# Designing a minibinder for a Sel1 repeat protein

A lone tryptophan lies in the binding site of this target, a Sel1 repeat family protein from Maritimibacter sp. 55A14. The binder is a 70-residue miniprotein.

Target sequence: MPRRCIAVFLTGTLLFAGGTLSAGDFDAGAEAAAEGDFATAIKKWRPVAEAGNSVAQHNLGVIYRNGLGVPINYEEAAKWSLRAAENGHAAAQNNLGVMYSYGHGVPANDAEAARWYERAARQGHAAGQYNLGKSLEEGKGVPRDLLAAHMWFRLAEVNGSTRARRARIALEEELTAKEIATADDLSRDCRASDYKECNLNKPRQE

Starting binder: MDEELKEKLKELKQRNLKDPSEIPDDELSELASLIKKDKGQVLFLALSEDVDIDDPDEFRKFVFRYLKRK

A model of the two together, with the target as the first chain:
């Protein structure tokens, strides 16, 4: 008896409804957003986001942070962005960093901003790499380090950031040719290690 | 979607562009303004992908990808 009910659930009705509950509600939210109906997109994405879908969580963060079809709500945006960022969503990690930088929905905190930028940066997220570079260049939330800034700007540029290219060029006016060569060596090692070896620091013994 | 934005995107799509550089600067600037005023799907997509709409090269690449969507 229970196995037949479970098999019917798994082979047809529940899988389509369950897949429709997760993937189907996600797709319905995407369709609503594509039509500009963000109230419906929120309605469809909220249960998916509550269940842990980091893309839905990120999308809700974007909607609330920018007031798309609803009033801007930085507290709601920070809540969803944090959950997506904790689940490893790189764009959400970058966005949460920006929210900490400006104090949107969270108390302003440059150290937290830099930590979240670094998580995004180590996933190859170009905007996160650029923002980490800016934090290092300005000494915001991290000690000022122009070689590390140059390295991250180079990596962001390779990943498509034109702002990083301009920032790198401007920064080179403050660096010697030797320093530039060192920073470019660091960028090569960082990328070759899939962003695990980015500043010559050795893994902690823990 | 705003009518003016819709007409502009349709026109650009009909050009069957092969490279982002084929989008003229003045049309790109117009698109950025229209997208920000529309606050619809195009703006949402750019924001969700962390596209800097105020950076012409990033935005041009995004618009090109958008025009190639099915």
């Amino acid at each position: 008896m229970p196995r037949r009910c479970i098999a019917v659930f798994l082979t047809g009705t529940l899988l389509f409804a369950g897949g429709t509950l997760s993937a189907g509600d996600f797709d319905a939210g995407a369709e609503a957003a594509a039509e500009g109906d963000f109230a419906t997109a929120i309605k469809k994405w909220r249960p998916v986001a509550e269940a842990g879908n980091s893309v839905a969580q990120h999308n809700l963060g974007v909607i609330y942070r920018n007031g798309l079809g609803v009033p801007i709500n930085y507290e709601e945006a920070a809540k969803w962005s944090l959950r997506a960022a904790e689940n490893g969503h790189a764009a959400a990690q970058n966005n949460l960093g920006v929210m900490y930088s400006y104090g949107h929905g969270v108390p302003a905190n440059d150290a937290e901003a830099a930590r979240w930028y670094e998580r995004a940066a180590r996933q190859g997220h170009a905007a996160g790499q650029y923002n980490l570079g800016k934090s290092l260049e300005e000494g915001k939330g991290v000690p000022r380090d122009l070689l590390a800034a140059h390295m991250w700007f180079r990596l962001a540029e390779v990943n498509g950031s034109t702002r990083a290219r301009r920032a790198r060029i401007a920064l080179e006016e403050e660096l010697t040719a030797k320093e530039i060569a060192t920073a470019d060596d660091l960028s090569r090692d960082c990328r070759a290690s899939d962003y695990k070896e980015c500043n010559l620091n050795k893994p902690r013994q823990e | 979607m705003d009518e003016e934005l819709k007409e502009k995107l349709k026109e650009l799509k009909q050009r069957n562009l092969k490279d982002p550089s084929e989008i003229p600067d003045d049309e790109l600037s117009e698109l950025a303004s229209l997208i920000k005023k529309d606050k619809g799907q195009v703006l949402f997509l750019a924001l969700s992908e962390d596209v800097d709409i105020d950076d012409p090269d990033e935005f041009r690449k995004f618009v090109f990808r958008y025009l190639k969507r099915k």

Every structure here is computed, and every verdict on binding comes from a prediction rather than a measurement. Each trial makes replacements in the incumbent, the best design so far, and is judged against it.

## The tryptophan pocket and the arginine patch

Is p.Phe44Leu predicted to be deleterious to binding? Yes, severely. In the incumbent, Phe44 of binder helix 3 fills a pocket lined by the target's Ala33, Phe38, Trp45, Asn59, Val62, Ile63 and Leu68. With leucine, no reliable docking emerges. Leucine is also hydrophobic, but it probably lacks the size and flat face this pocket needs.

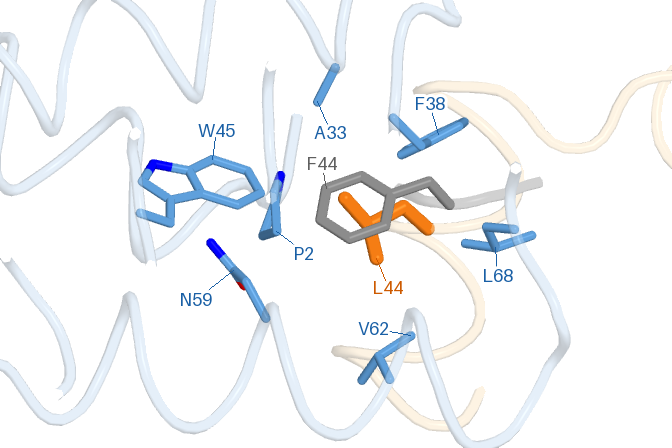
Replacement p.Phe44Leu, with the old side chain in gray, the new in orange and target residues, including Phe38, Trp45 and Val62, in blue. Only one of the repeated predictions is pictured each time, with dashes for its possible hydrogen bonds; some don't hold up in repeat predictions, and the text doesn't count them.

Should I expect p.Asp52Thr + p.Asp57Glu to boost binding? Yes, a boost is predicted. In the binder's loop, Thr52 trades aspartate's salt bridge with target Arg163 for a hydrogen bond, still resting against that arginine. In helix 4, Glu57 keeps its contact with target Thr162 and adds a salt bridge to Arg165, plausibly through its longer reach. Neither can be credited separately, and both are carried forward.

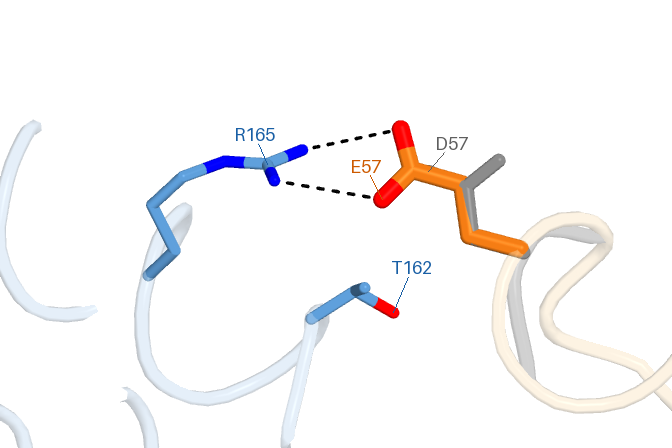
Replacement p.Asp57Glu beside target Thr162 and Arg165.

Does p.Leu43Val + p.Phe44Leu leave modelled binding intact? No, it impairs it badly, and the binder's placement becomes uncertain. Binder Leu43 only grazes target Leu68 in the incumbent. Leucine at position 44 is damaging by itself, so all this shows about valine is that it offers no rescue.

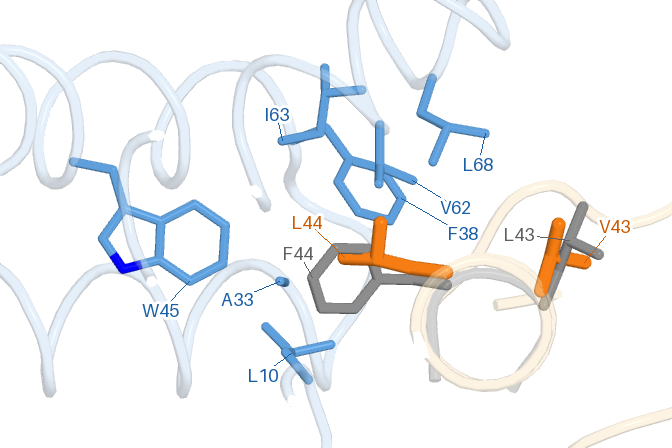
Replacements p.Leu43Val + p.Phe44Leu near target Phe38, Trp45 and Leu68.

Could you tell me whether p.Phe44Leu + p.Asp55Tyr improves predicted affinity? No, it drops steeply, with no dependable pose. The binder's loop residue Asp55 normally hydrogen-bonds to target Thr162, lies against Arg163 and pairs with Arg166. Tyrosine cannot form that salt bridge, but losing the pocket phenylalanine could explain the whole decline.

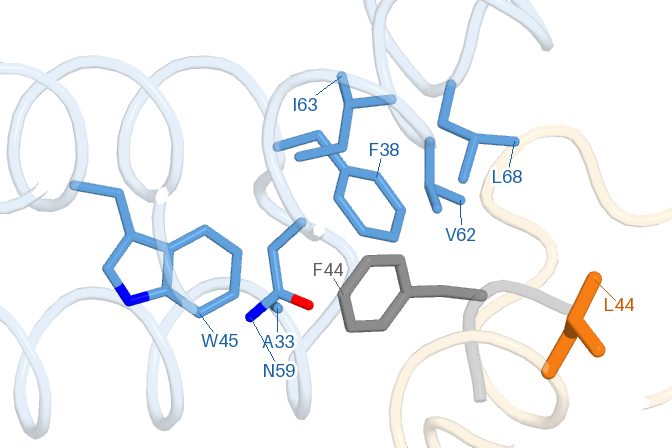
Replacement p.Phe44Leu laid onto the earlier design's pose, among target Phe38, Trp45 and Ile63.

Is p.Leu43Phe + p.Phe44Tyr deleterious in the model? Yes, strongly, and the complex cannot be placed with confidence. Tyrosine keeps the ring at binder position 44 but may push a hydroxyl into a largely nonpolar pocket. The bulkier Phe43, replacing a leucine that skims target Leu68, could also be responsible.

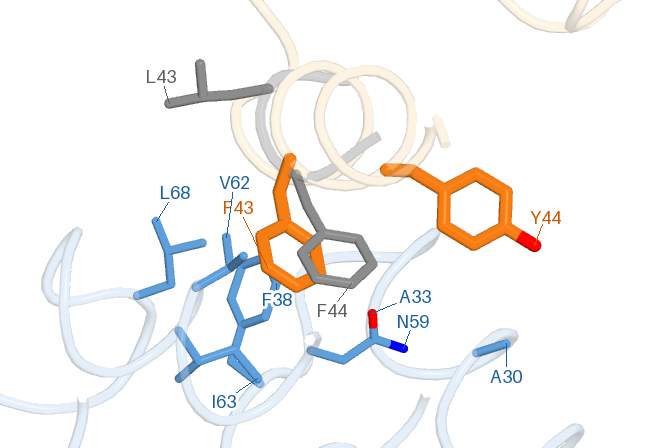
Replacements p.Leu43Phe + p.Phe44Tyr near target Phe38, Val62 and Leu68.

## The polar loop and helix 4

Should I expect p.Asp50Arg + p.Glu58Gln to boost binding? No, expect a large decline, with no trustworthy pose. In the incumbent, the binder's loop residue Asp50 hydrogen-bonds to target Asn94 and His125 and nestles against His125 and Ala127. Binder Glu58 merely brushes target Ser161, Thr162 and Arg163. A long, positive arginine seems ill suited to aspartate's niche, though the lost charge at position 58 may matter too.

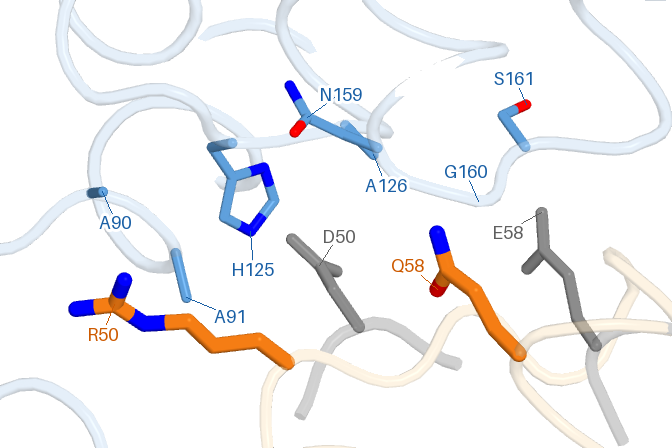
Replacements p.Asp50Arg + p.Glu58Gln with target Ala91, His125 and Ser161.

Does p.Glu57His leave predicted binding intact? No, it impairs it. Histidine rests against target Thr162 and Arg166 but forfeits the salt bridge to Arg165. Elsewhere, binder Leu43 settles onto target Leu68, while binder Asp50 leaves target Ala127. This single replacement suggests that pairing charges with the arginine patch is worth more than added packing.

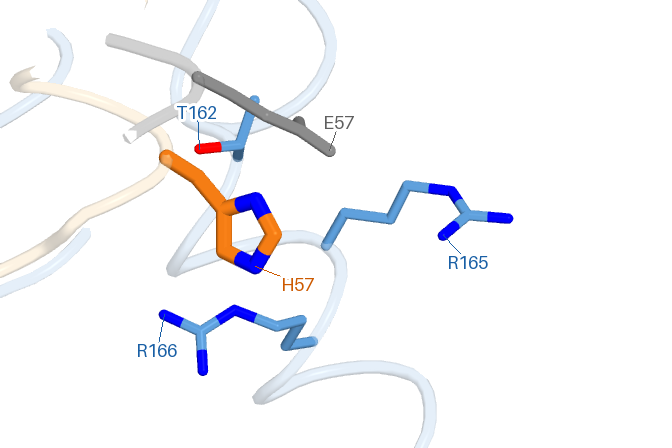
Replacement p.Glu57His beside target Thr162, Arg165 and Arg166.

## The start of helix 3

Could you tell me whether p.Leu43Lys improves computed affinity? No, it falls sharply. The binder's leucine makes only glancing contact with target Leu68, and lysine makes no consistent contact with the target. So small a change in contacts does not explain the loss. A charge here may disturb the binder's own packing or the rim of the pocket.

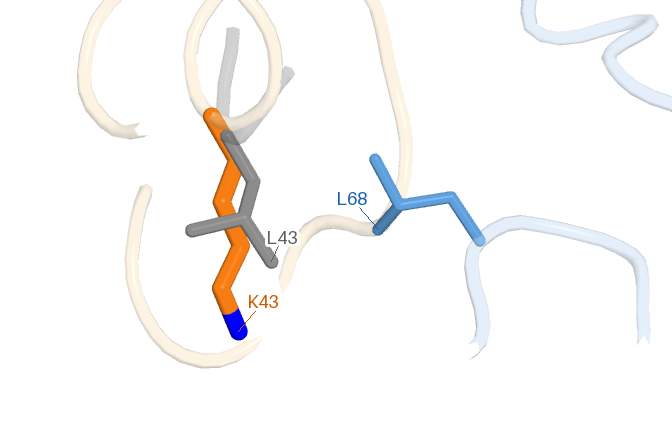
Replacement p.Leu43Lys near target Leu68.

Is p.Lys39Gly + p.Gln41Lys predicted to be deleterious? Yes, markedly. The binder's loop residue Lys39 lightly touches target Phe38, Asn66, Gly67 and Leu68, whereas glycine grazes only Phe38. Binder Lys41 lies against target Ala34, as glutamine does. Binder Leu47 gains contact with target Leu68, and binder Thr52 stops packing against target Arg163. These modest shifts leave the size of the drop unexplained, although glycine might loosen the approach to helix 3.

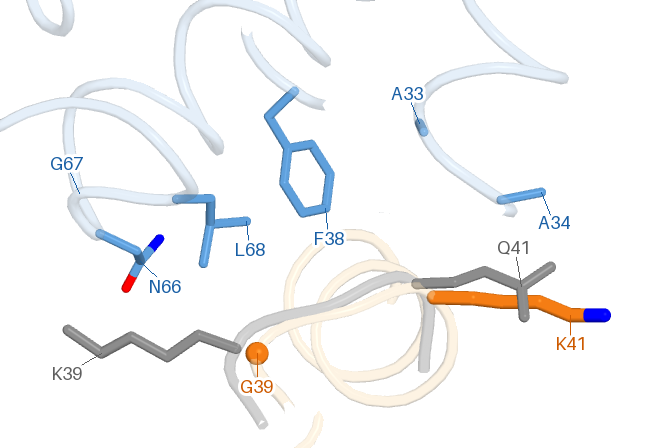
Replacements p.Lys39Gly + p.Gln41Lys with target Ala34, Phe38 and Leu68.

## The charged flanks

Should I expect p.Asp50Ser + p.Asp55Tyr to boost binding? No, expect a decline. The shorter Ser50 keeps only the hydrogen bond to target His125. Tyr55 still leans on target Arg163 but loses the hydrogen bond to Thr162 and the salt bridge to Arg166. Binder Gln41 and Glu58 pick up hydrogen bonds to the target backbone at Ala34 and Thr162 respectively, apparently too little to repay the losses in the loop.

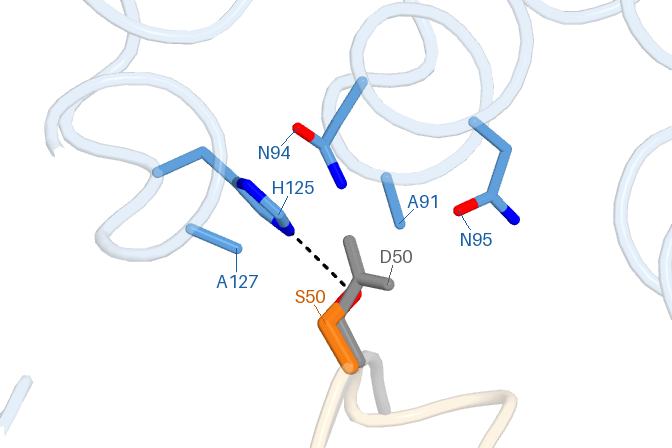
Replacement p.Asp50Ser near target Asn94, His125 and Ala127.

Does p.Asp55Asn + p.Glu58Asp leave modelled binding intact? No, it weakens it. Neutral Asn55 only skims target Thr162, Arg163 and Arg166, and binder Thr52 loses its packing on Arg163. Binder Asp58 and Glu57 both gain hydrogen bonds to target Thr162. The lost salt bridge to Arg166 probably outweighs these gains, though neither replacement is tested alone.

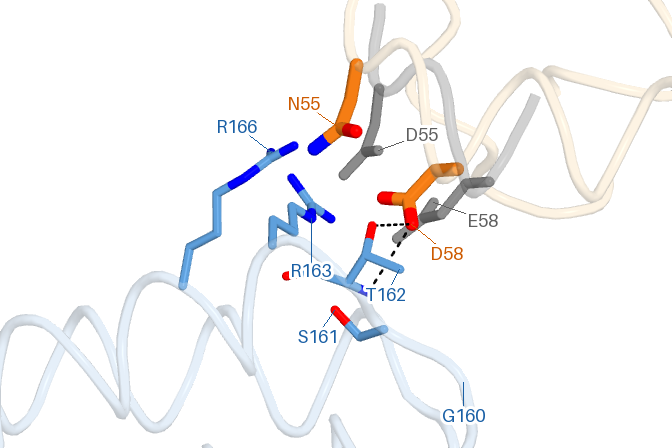
Replacements p.Asp55Asn + p.Glu58Asp beside target Thr162, Arg163 and Arg166.

Could you tell me whether p.Lys39Glu + p.Glu58Gly improves predicted affinity? No, it plunges, and no convincing arrangement is found. Both binder positions touch the target only lightly in the incumbent, so contacts offer little explanation. Reversing the charge near target Leu68 could contribute, as could putting a flexible glycine in helix 4.

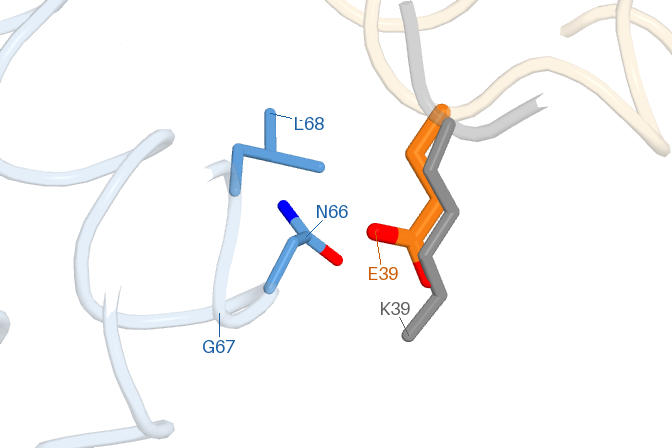
Replacement p.Lys39Glu near target Asn66, Gly67 and Leu68.

## The far end of helix 3 and its neighbors

Is p.Ser48Ile deleterious in the model? No, it is advantageous. Binder Ser48 makes a backbone hydrogen bond to target His58, whereas isoleucine instead packs against target Val62. The design improves even though binder Asp50 also loses its hydrogen bond to target Asn94. Covering more nonpolar surface beside the pocket is the likely benefit, and Ile48 joins the incumbent.

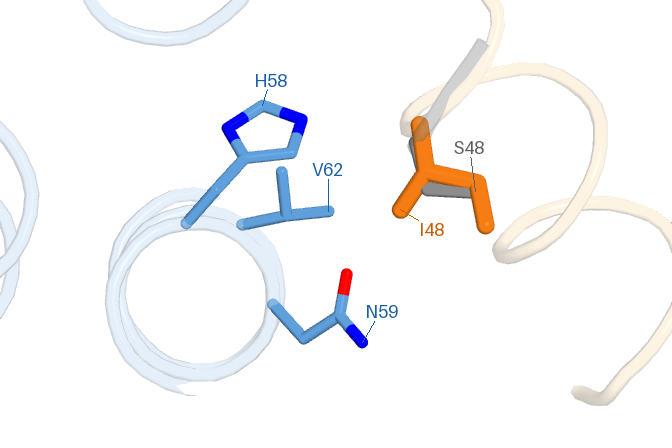
Replacement p.Ser48Ile beside target His58, Asn59 and Val62.

Should I expect p.Gln41Val + p.Asp50Asn to boost binding? Yes, a boost is likely. Val41 stays against target Ala34 but gives up glutamine's hydrogen bond to its backbone. Asn50 hydrogen-bonds to target Asn94 and Asn95 as well as His125, and its packing shifts from Ala127 toward Ala91 and Asn94. Binder Ile48 also recovers the backbone bond to target His58. An amide both donates and accepts hydrogen bonds, which may suit this asparagine-rich niche, but its effect is not separated from valine's. Both are kept.

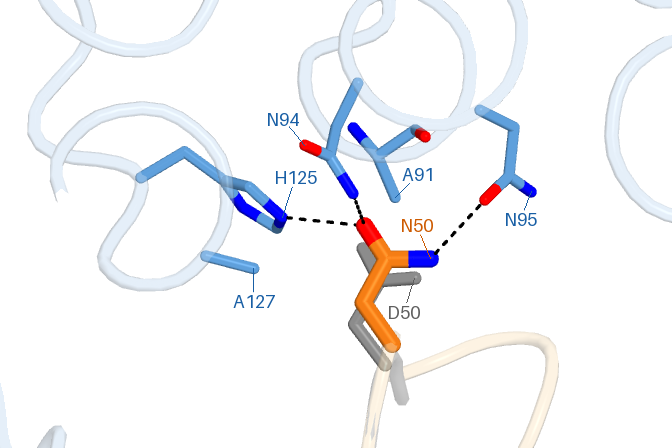
Replacement p.Asp50Asn among target Ala91, Asn94, Asn95 and His125.

Does p.Leu45Phe + p.Ile48Leu leave predicted binding intact? No, it impairs it. Binder Leu45 rests on target Phe9, while phenylalanine finds no lasting partner. Leu48 keeps the backbone bond to target His58 and the contact with Val62, but packs on Asn59 in place of His58. Binder Asn50 also loses its packing on target His125. Both replacements are hydrophobic, so shape is the probable issue at one or both positions.

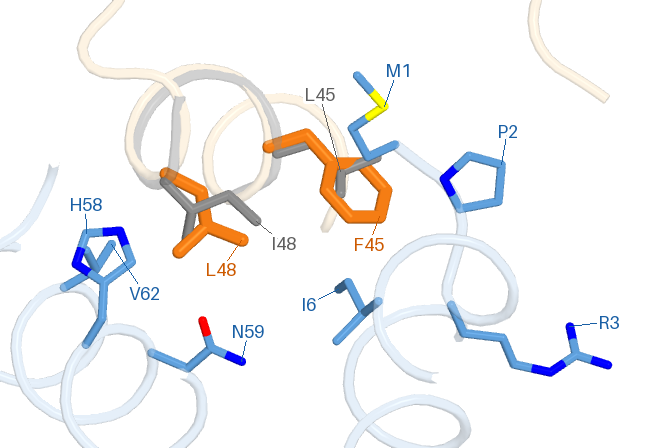
Replacements p.Leu45Phe + p.Ile48Leu with target Ile6, His58, Asn59 and Val62.

## The interface as a whole

The best design carries p.Gln41Val + p.Ser48Ile + p.Asp50Asn + p.Asp52Thr + p.Asp57Glu. It is predicted to bind far better than the starting binder, and its interface is modelled with confidence.

Final binder: MDEELKEKLKELKQRNLKDPSEIPDDELSELASLIKKDKGVVLFLALIENVTIDDPEEFRKFVFRYLKRK

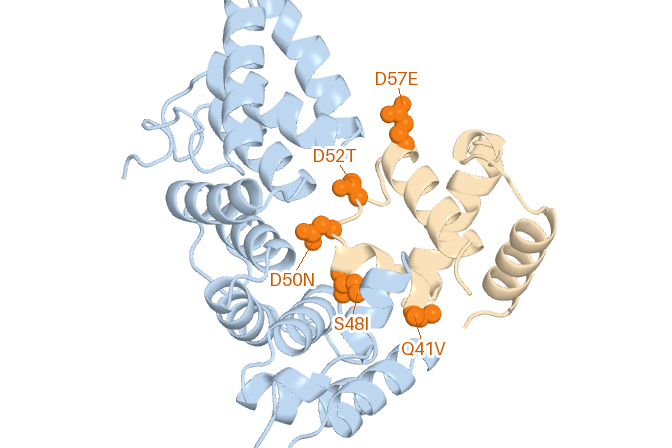
The final complex, with the target in pale blue, the binder in pale orange and the side chains that differ from the start as orange spheres.

The predictions favor a hydrophobic helix centered on binder Phe44, seated among target Phe38, Trp45, Val62, Ile63 and Leu68. Around it, binder Val41 meets target Ala34, Leu45 meets Phe9, Leu47 meets Val62 and Asn66, and Ile48 meets His58 and Val62.

Beyond the helix, they favor polar side chains: binder Asn50 for the niche at target Asn94, Asn95 and His125, and binder Thr52 beside target Arg163, although each arrives with a second replacement. The target's arginine patch appears to want acids, with binder Asp55 pairing with Arg166, Glu57 with Arg165 and Arg166, and Glu58 with Arg163.

The clearest things to avoid, each predicted to harm binding on its own, are leucine at binder position 44, lysine at 43 and histidine at 57. Paired replacements also caution against tyrosine at 44, arginine or serine at 50, losing the acid at 55, and disturbing Lys39 or Glu58. The result at position 43 shows that even a residue with little target contact may not be free to change.